A nanobody against a DRTGG domain-containing protein

A histidine on one of the target's helices marks this binding site, offering a ring that can both form hydrogen bonds and lie against nonpolar side chains. The target is a DRTGG domain-containing protein from an Armatimonadota bacterium, and the binder is a nanobody. All structures and binding effects here are computed estimates that experiments would have to confirm.

Target sequence: MRWSDLVAALDATEAVSAPDFEFENCAAADLLSDILGTDKEDFVILTGQASPQAIRTAIAVGALGMVVVRGKHLPAETIALAENHGVPLAVTRLRMFETCVTAGEHLWTSPSIKS

Starting nanobody: EVQLQESGGGLVQAGGSLRLSCAASGSTISKYVMGWYRQAPGKQREVVAVINIKGKLNYVDSVKGRFTISRDNAKNTVYLQMNSLKPEDTAVYYCNVLSVFDPSLDEWGKGTLVTVSS

Folding the sequences together gives this model.
């Protein structure tokens, strides 16, 4: 799935843009410890976290991008950290469940490649 | 406390190879998230390759199969092996260390210029 397709499907606003990319999975969590514990590859994070620490966590686990749910305000420090590390960052007004369902519909059109 | 010095940049023809080095001093790099980033003229800085906290290697799609990030803990050095170089790889390349929990420990290198001619 392409990042640009996810952003469009979620009606998201990009706070930090980057060259488009493909990804294979999503990791949805609000707890940083759950994000840090992921073993997923080629994934985008879906989270309710808007803090700079969430961006640091995304970088640390090798996430390809991050979507913040519920239309949360992104502090300037969060945006700056994502910008400086080239982390694609978008915000959707959707809540977590709807965000996950929408992402899953696009990712899981071929059930044999999903987990 | 960590200080970073990149080297190995230069002019190379398309299809060629370069190896970038990032020597660290002041702390051991094995405790940090290490990465290579690049910034082409008039563009935003983008991630190239990262060694994550579990030691797993991640790459931007445009360099997969061509670039390899590695770490030598004995030399306290991170490398970027760049093969099959293309003109669109032309950029200033930066080394970065990132601490997951303490932003005061983050550091950027000064950058090394890579120019790929057609």
């Amino acid at each position: 799935m392409r990042w640009s397709d996810l952003v469009a499907a979620l009606d998201a606003t990009e706070a930090v843009s980057a060259p488009d990319f493909e990804f294979e999975n999503c990791a949805a969590a609000d707890l940083l410890s759950d994000i840090l514990g992921t073993d997923k590859e080629d994934f985008v994070i879906l989270t309710g976290q808007a803090s700079p620490q969430a961006i640091r966590t995304a970088i640390a686990v090798g996430a390809l991008g991050m979507v913040v749910v519920r239309g949360k305000h992104l502090p300037a420090e969060t945006i700056a950290l994502a910008e400086n590390h080239g982390v694609p960052l978008a915000v959707t007004r959707l809540r977590m469940f709807e965000t996950c369902v929408t992402a899953g519909e696009h990712l899981w059109t071929s059930p044999s490649i999903k987990s | 406390e960590v200080q970073l010095q990149e080297s190995g940049g230069g002019l190379v023809q398309a299809g060629g190879s370069l190896r970038l080095s990032c020597a660290a001093s002041g702390s051991t790099i094995s405790k940090y998230v290490m990465g290579w980033y690049r910034q082409a003229p008039g563009k935003q800085r983008e991630v190239v390759a990262v060694i994550n906290i579990k030691g797993k290697l991640n790459y931007v799609d445009s360099v997969k199969g061509r670039f390899t990030i590695s770490r030598d803990n004995a030399k306290n050095t991170v490398y970027l092996q760049m093969n099959s170089l293309k003109p669109e790889d032309t950029a200033v390349y930066y080394c970065n260390v990132l601490s997951v929990f303490d932003p005061s420990l983050d550091e950027w290198g000064k950058g090394t210029l890579v120019t790929v001619s057609s």

Numbering runs sequentially along each chain, not by an antibody scheme. The histidine is the target's H85. At the start, the binder's N96 hydrogen-bonds to it, while framework residues Y37 and W108 rest against it. The binder's CDR3 loop also covers target residues L36, Q53, R56 and I59, and CDR2 reaches T38, E41, A60 and V61. Each variant mutates the binder and is compared with the baseline, the best design so far.

1. S99L, in CDR3, is predicted to bind about as well as the starting design. Serine and leucine both hydrogen-bond to the target's R56 through their backbone, which may explain why the side chain matters little here. Nearby, the binder's D106 trades its salt bridge with R56 for a hydrogen bond to the target's H85. The baseline stays.

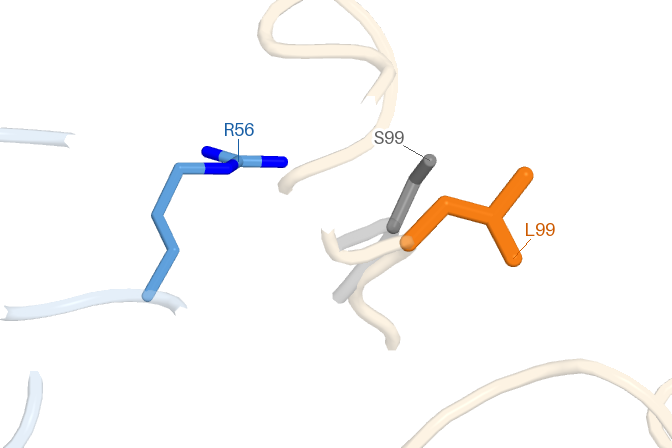
S99L beside the target's R56, with the old side chain gray, the new one orange and target residues blue. Here and below, any dashes link polar atoms that lie close in one sampled model; the text goes by what most predictions agree on, which may be fewer bonds.

2. With K54R, in CDR2, predicted binding is essentially unchanged. The lysine donates a hydrogen bond to the backbone of the target's T38, whereas the arginine keeps the positive charge but finds no lasting partner. That bond appears dispensable, and the mutation is not kept.

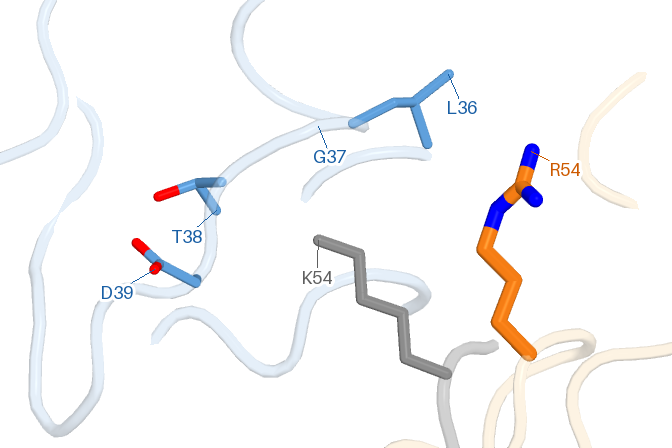
K54R and the target's L36, G37, T38 and D39.

3. N58H, also in CDR2, is neither a better nor a poorer predicted binder. The asparagine only grazes the target's G62. The larger histidine lies against target residues V61 and G62 and hydrogen-bonds to the V61 backbone. Meanwhile, the binder's Y37 replaces N96 in bonding to the target's H85. The added contacts bring no net gain, so the baseline stands.

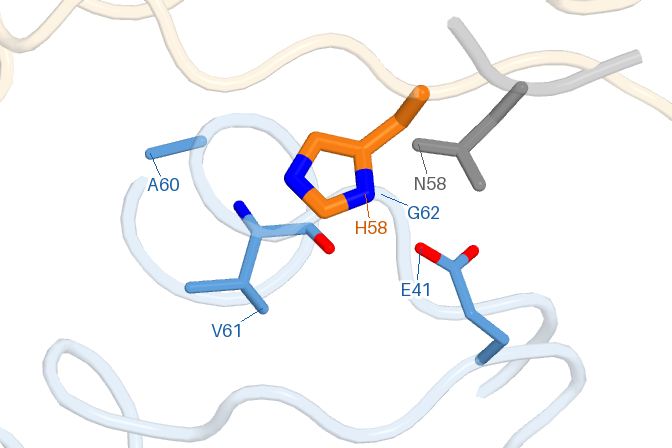
N58H near the target's E41, A60, V61 and G62.

4. K56H leaves predicted binding about where it was. This CDR2 lysine forms a salt bridge with the target's E41, which the shorter, mostly uncharged histidine hardly reaches. Charge pairs exposed to water often contribute little, and that may be the case here. Lysine is retained.

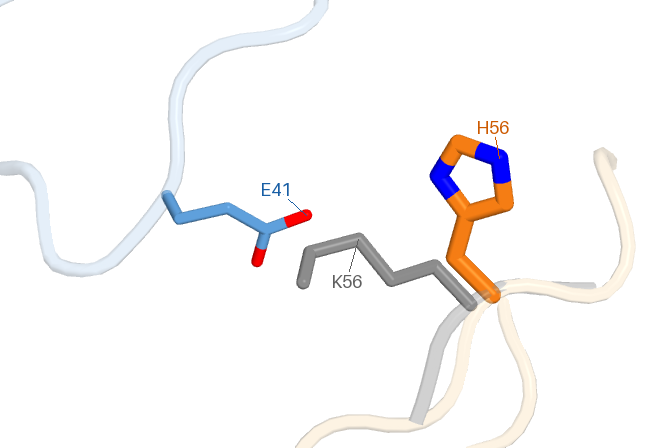
K56H beside the target's E41.

5. L105I, in CDR3, is predicted to bind better. Neither side chain makes a persistent contact with the target. Elsewhere, the binder's D106 gains a hydrogen bond to the target's H85, while L98 loses contact with H85, and S99 and P103 loosen from the target's R56. Isoleucine branches close to the backbone and might alter the loop's shape, but the contacts do not explain the gain. This variant becomes the baseline.

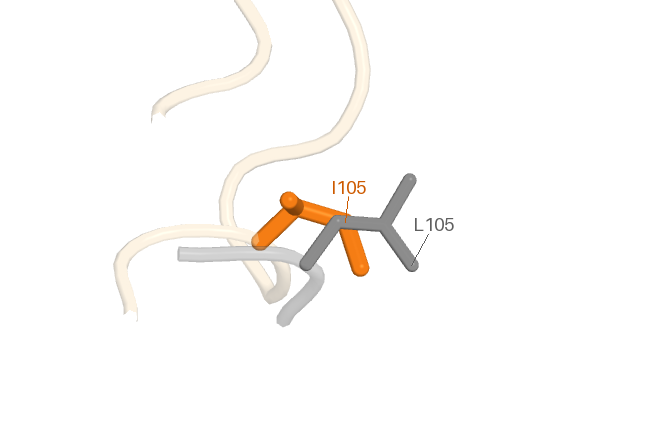
L105I, with no target residue close enough to draw.

6. S99T and D106P together, both in CDR3, give a far poorer predicted binder. No reliable bound arrangement emerges. In the baseline, S99 only brushes the target's R56, while D106 hydrogen-bonds to the target's H85. Proline cannot supply that side-chain bond and restricts the backbone, making it a plausible cause, though the two mutations are not separated. Both are discarded.

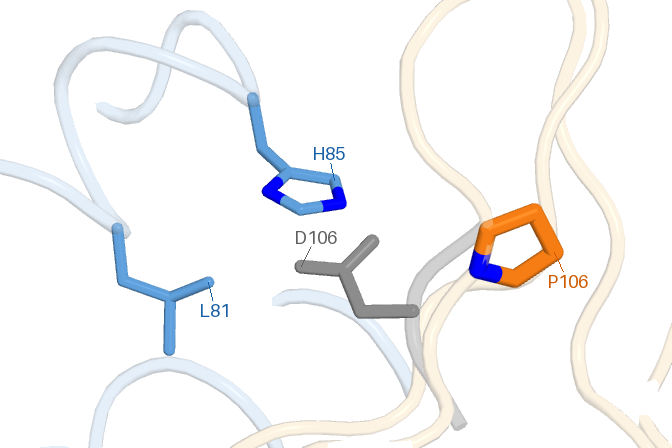
D106P near the target's L81 and H85, with the variant laid onto the baseline's pose.

7. The variant carrying N52R in CDR2 and L98D in CDR3 is predicted to bind worse. Where asparagine made only slight contact, arginine forms a salt bridge with the target's E41 and hydrogen bonds to the backbone of K40 and V61. The aspartate bonds to the target's H85 but gives up leucine's packing against R56 and I59. Losing that nonpolar cover may outweigh the polar gains, although either mutation could be responsible. Neither is kept.

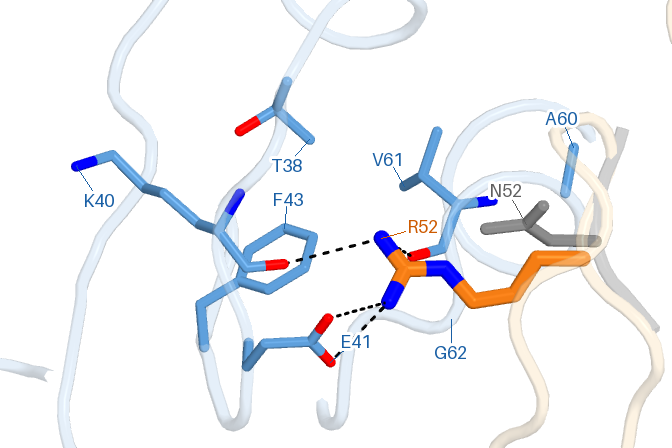
N52R among target residues including K40, E41, V61 and G62.

8. L98M is predicted to bind much as the baseline does. Methionine, also nonpolar, preserves leucine's contact with the target's R56 and I59, which probably explains the tolerance. CDR2 changes partners: the binder's N52 bonds to the backbone of the target's A60, and K56 to that of K40 and V61, while the backbone bonds made by binder residues I53 and K54 disappear. The baseline is unchanged.

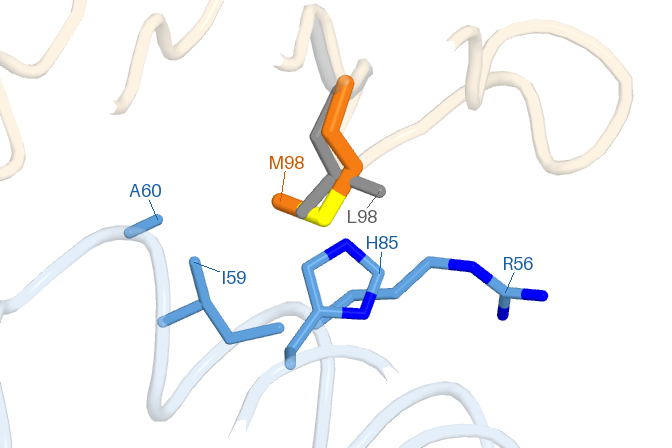
L98M with the target's R56, I59, A60 and H85.

9. L98T makes a poorer predicted binder. Threonine loses leucine's contacts with the target's R56 and I59 and only skims H85, and the binder's N96 loses its bond to that histidine. This single mutation suggests that a small, partly polar side chain cannot adequately cover the helical surface here. It is dropped.

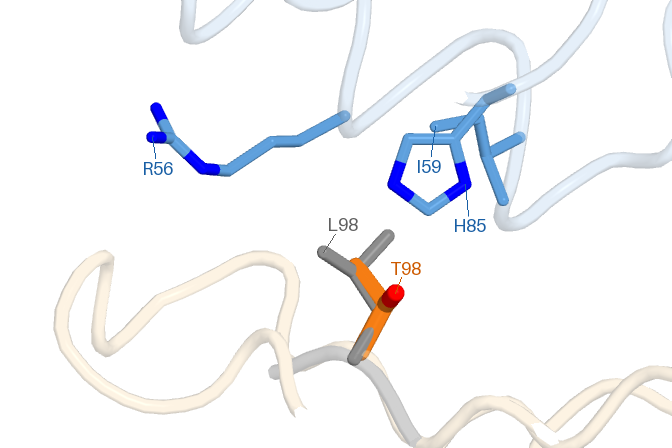
L98T facing the target's R56, I59 and H85.

10. Combining N58S with L98E gives a variant predicted to bind worse. Serine, like the asparagine before it, makes only marginal contact with the target's G62. Glutamate still lies against the target's R56 and I59, but it brings a charge to a partly nonpolar surface, where shedding water is probably costly. CDR2 changes partners as in variant 8. The pair is set aside, with neither mutation's effect isolated.

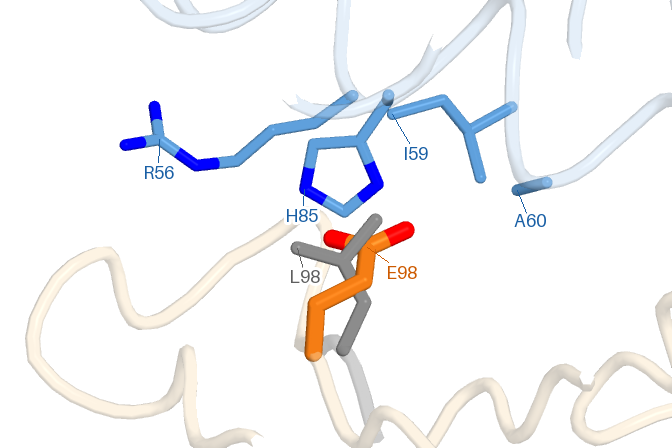
L98E with the target's R56, I59, A60 and H85.

11. L98R with D106N is predicted to bind far worse. The complex cannot be modelled with confidence, so only the old contacts guide interpretation. Arginine would put a positive charge beside the target's R56, where leucine sat, and asparagine removes the negative charge from the residue bonding to the target's H85. Either could be harmful, and neither is carried forward.

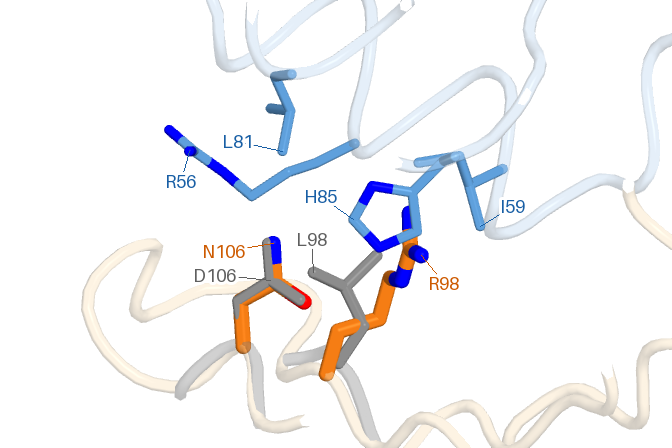
L98R and D106N near the target's R56, I59, L81 and H85, with the variant laid onto the baseline's pose.

12. N96F, at the base of CDR3, yields a much poorer predicted binder. Phenylalanine reaches the target's I59 but cannot make asparagine's hydrogen bond to H85. The binder's Y37 and D106 also lose their hold on that histidine. The bulky ring seems to disrupt the whole arrangement around H85, and the baseline keeps asparagine.

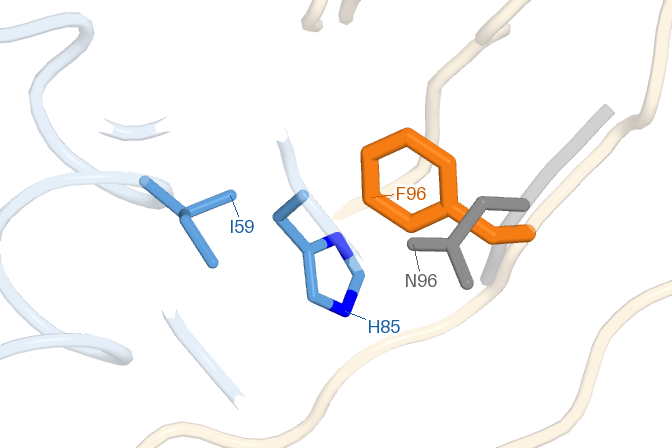
N96F beside the target's I59 and H85.

13. For V100Y, in CDR3, predicted binding shows no clear change. Valine touches the target's L36 and bonds to Q53 through its backbone. Tyrosine keeps both contacts, spreads over target residues Q53, R56, T57 and A60, and hydrogen-bonds to T57. There is evidently room for a ring, but the contacts do not explain why filling it brings no benefit. Valine stays.

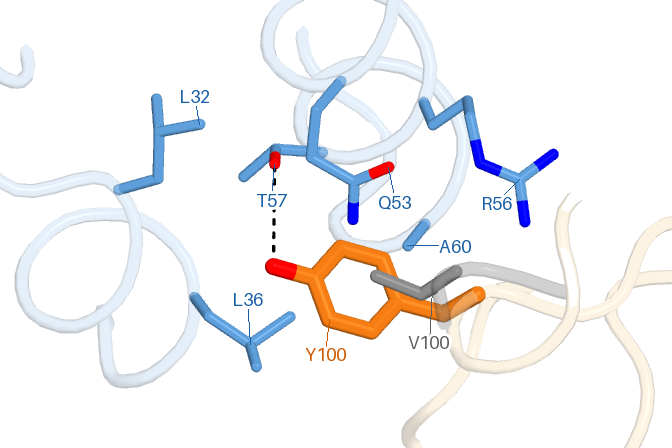
V100Y among target residues including L36, Q53, R56, T57 and A60.

14. N96T is predicted to bind worse. Threonine is polar but shorter than asparagine, and it scarcely reaches the target's H85. The binder's D106 also leaves H85, pairing with the target's R56 instead. Polarity alone seems insufficient at position 96 without suitable reach and geometry. The mutation is not adopted.

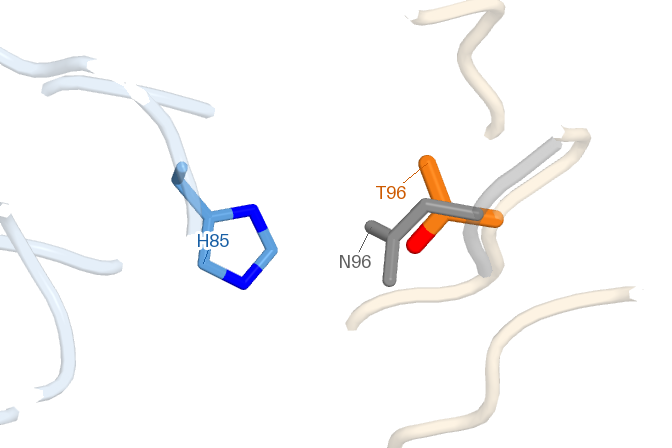
N96T facing the target's H85.

15. D106E is a comparable predicted binder to the baseline. Glutamate retains both aspartate's negative charge and its hydrogen bond to the target's H85, so the extra length appears easy to accommodate. Some CDR2 contacts shift as well, without net effect. Aspartate remains.

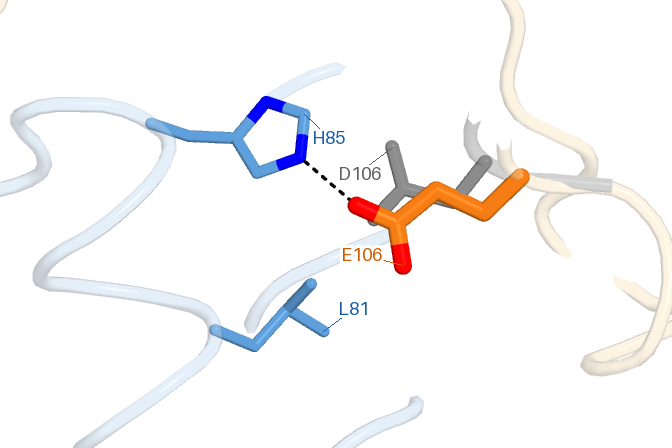
D106E near the target's L81 and H85.

16. N58S paired with L98I is predicted to bind better. Serine again only grazes the target's G62, while isoleucine keeps leucine's contacts with target residues R56 and I59 and adds H85. CDR2 changes partners as in variants 8 and 10, so that shift alone is unlikely to explain the gain. Variant 10 also carries N58S, which shows that isoleucine is favored over glutamate at 98, though serine's own contribution remains unknown. Both mutations enter the baseline.

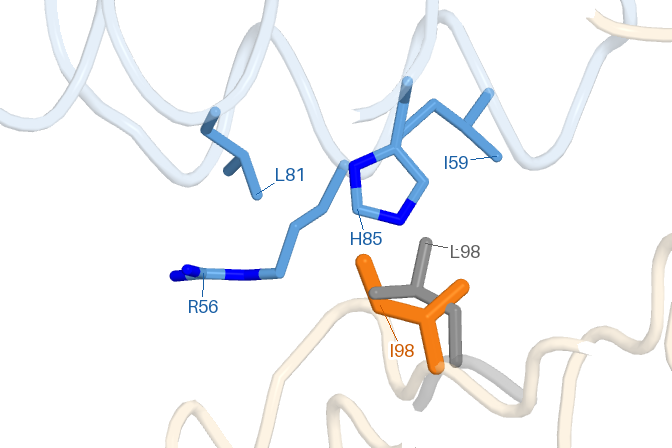
L98I with the target's R56, I59, L81 and H85.

17. I53T, in CDR2, gives a better predicted binder. Neither residue holds a steady contact with the target in this baseline, but the neighboring binder residue N52 now settles against the target's A60. Threonine keeps isoleucine's branched shape while being smaller and more polar, which may help the loop sit comfortably. Any such effect is indirect. The baseline takes on this mutation.

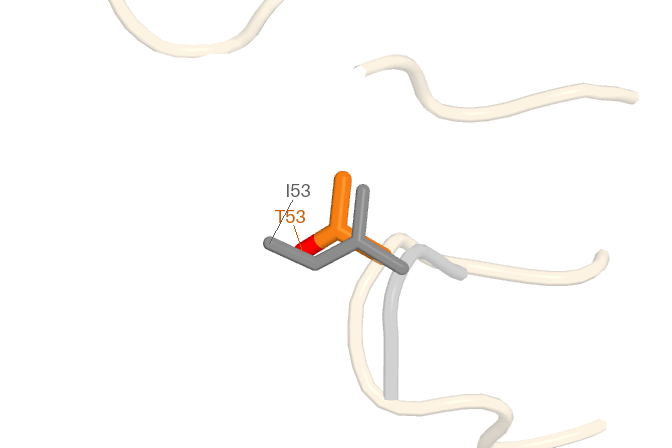
I53T, with no target residue near enough to show.

18. N96R together with S99L is predicted to bind far worse. No trustworthy placement on the target is found. Arginine replaces the compact asparagine that bonds to the target's H85 with a long, charged side chain. Since S99L alone was neutral in the starting design, N96R is the likelier cause, though the baseline has since changed. Neither is retained.

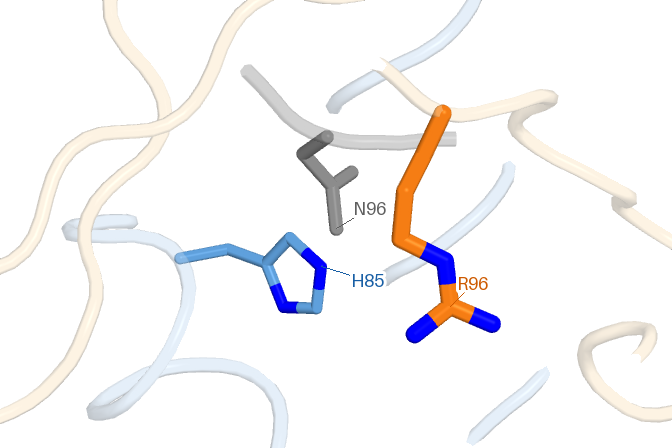
N96R near the target's H85.

19. The pairing of K56N and N96D is a far poorer predicted binder. Asparagine at 56 loses lysine's hydrogen bonds to the backbone of the target's K40 and V61. Aspartate at 96 still bonds to the target's H85, but the binder's D106 switches from H85 to the target's R56, perhaps repelled by the new negative charge. The binder's Q44 also loses its bond to the target's S17 backbone. The two mutations cannot be weighed separately, and the baseline stands.

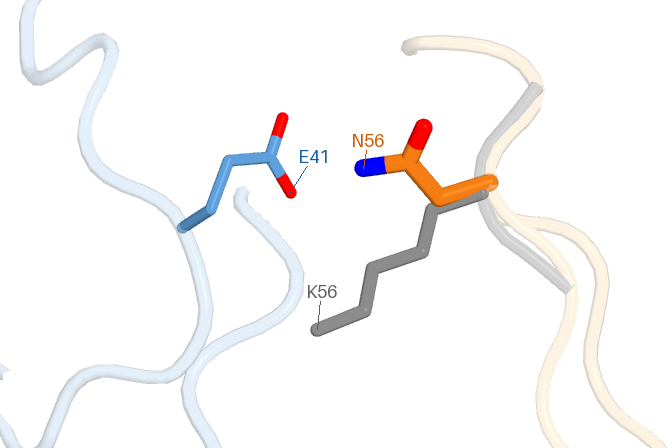
K56N near the target's E41, with the baseline binder laid onto the variant's pose.

The best design is variant 17, carrying I53T, N58S, L98I and L105I. It is predicted to bind far better than the starting nanobody, and its interface is modelled with confidence.

Final nanobody: EVQLQESGGGLVQAGGSLRLSCAASGSTISKYVMGWYRQAPGKQREVVAVINTKGKLSYVDSVKGRFTISRDNAKNTVYLQMNSLKPEDTAVYYCNVISVFDPSIDEWGKGTLVTVSS

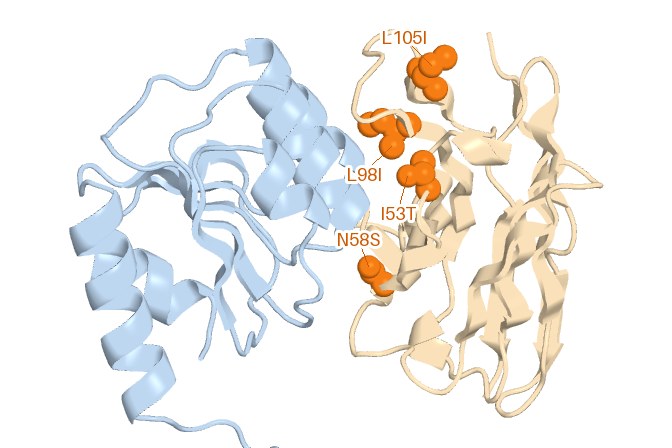
The final complex, with the target pale blue, the binder pale orange and the side chains that differ from the start as orange spheres.

The predictions favor a binder that surrounds the target's H85. Asparagine at binder position 96 and an acidic residue at 106 supply hydrogen bonds, while Y37 and W108 lie against the histidine. Position 98 favors a medium-sized nonpolar side chain over the target's R56 and I59. Leucine and methionine serve, and isoleucine, adopted alongside N58S, also reaches H85.

Around this center, the binder's V100 and F101 cover the target's L36, and V33 and N52 meet A60. The binder's K56 bonds to the backbone of the target's K40 and V61, while framework residues Q44 and K64 engage the target's S17 and D42. Threonine at 53 and isoleucine at 105 are favored without steady target contacts of their own.

The predictions argue against replacing N96, shrinking residue 98 to threonine, charging that position, or removing the acid at 106, although the last two warnings rest on double mutants. Larger rings at 58 and 100 bring no predicted advantage, so extra contact at the edges appears to matter less than a good fit around the target's H85 and I59.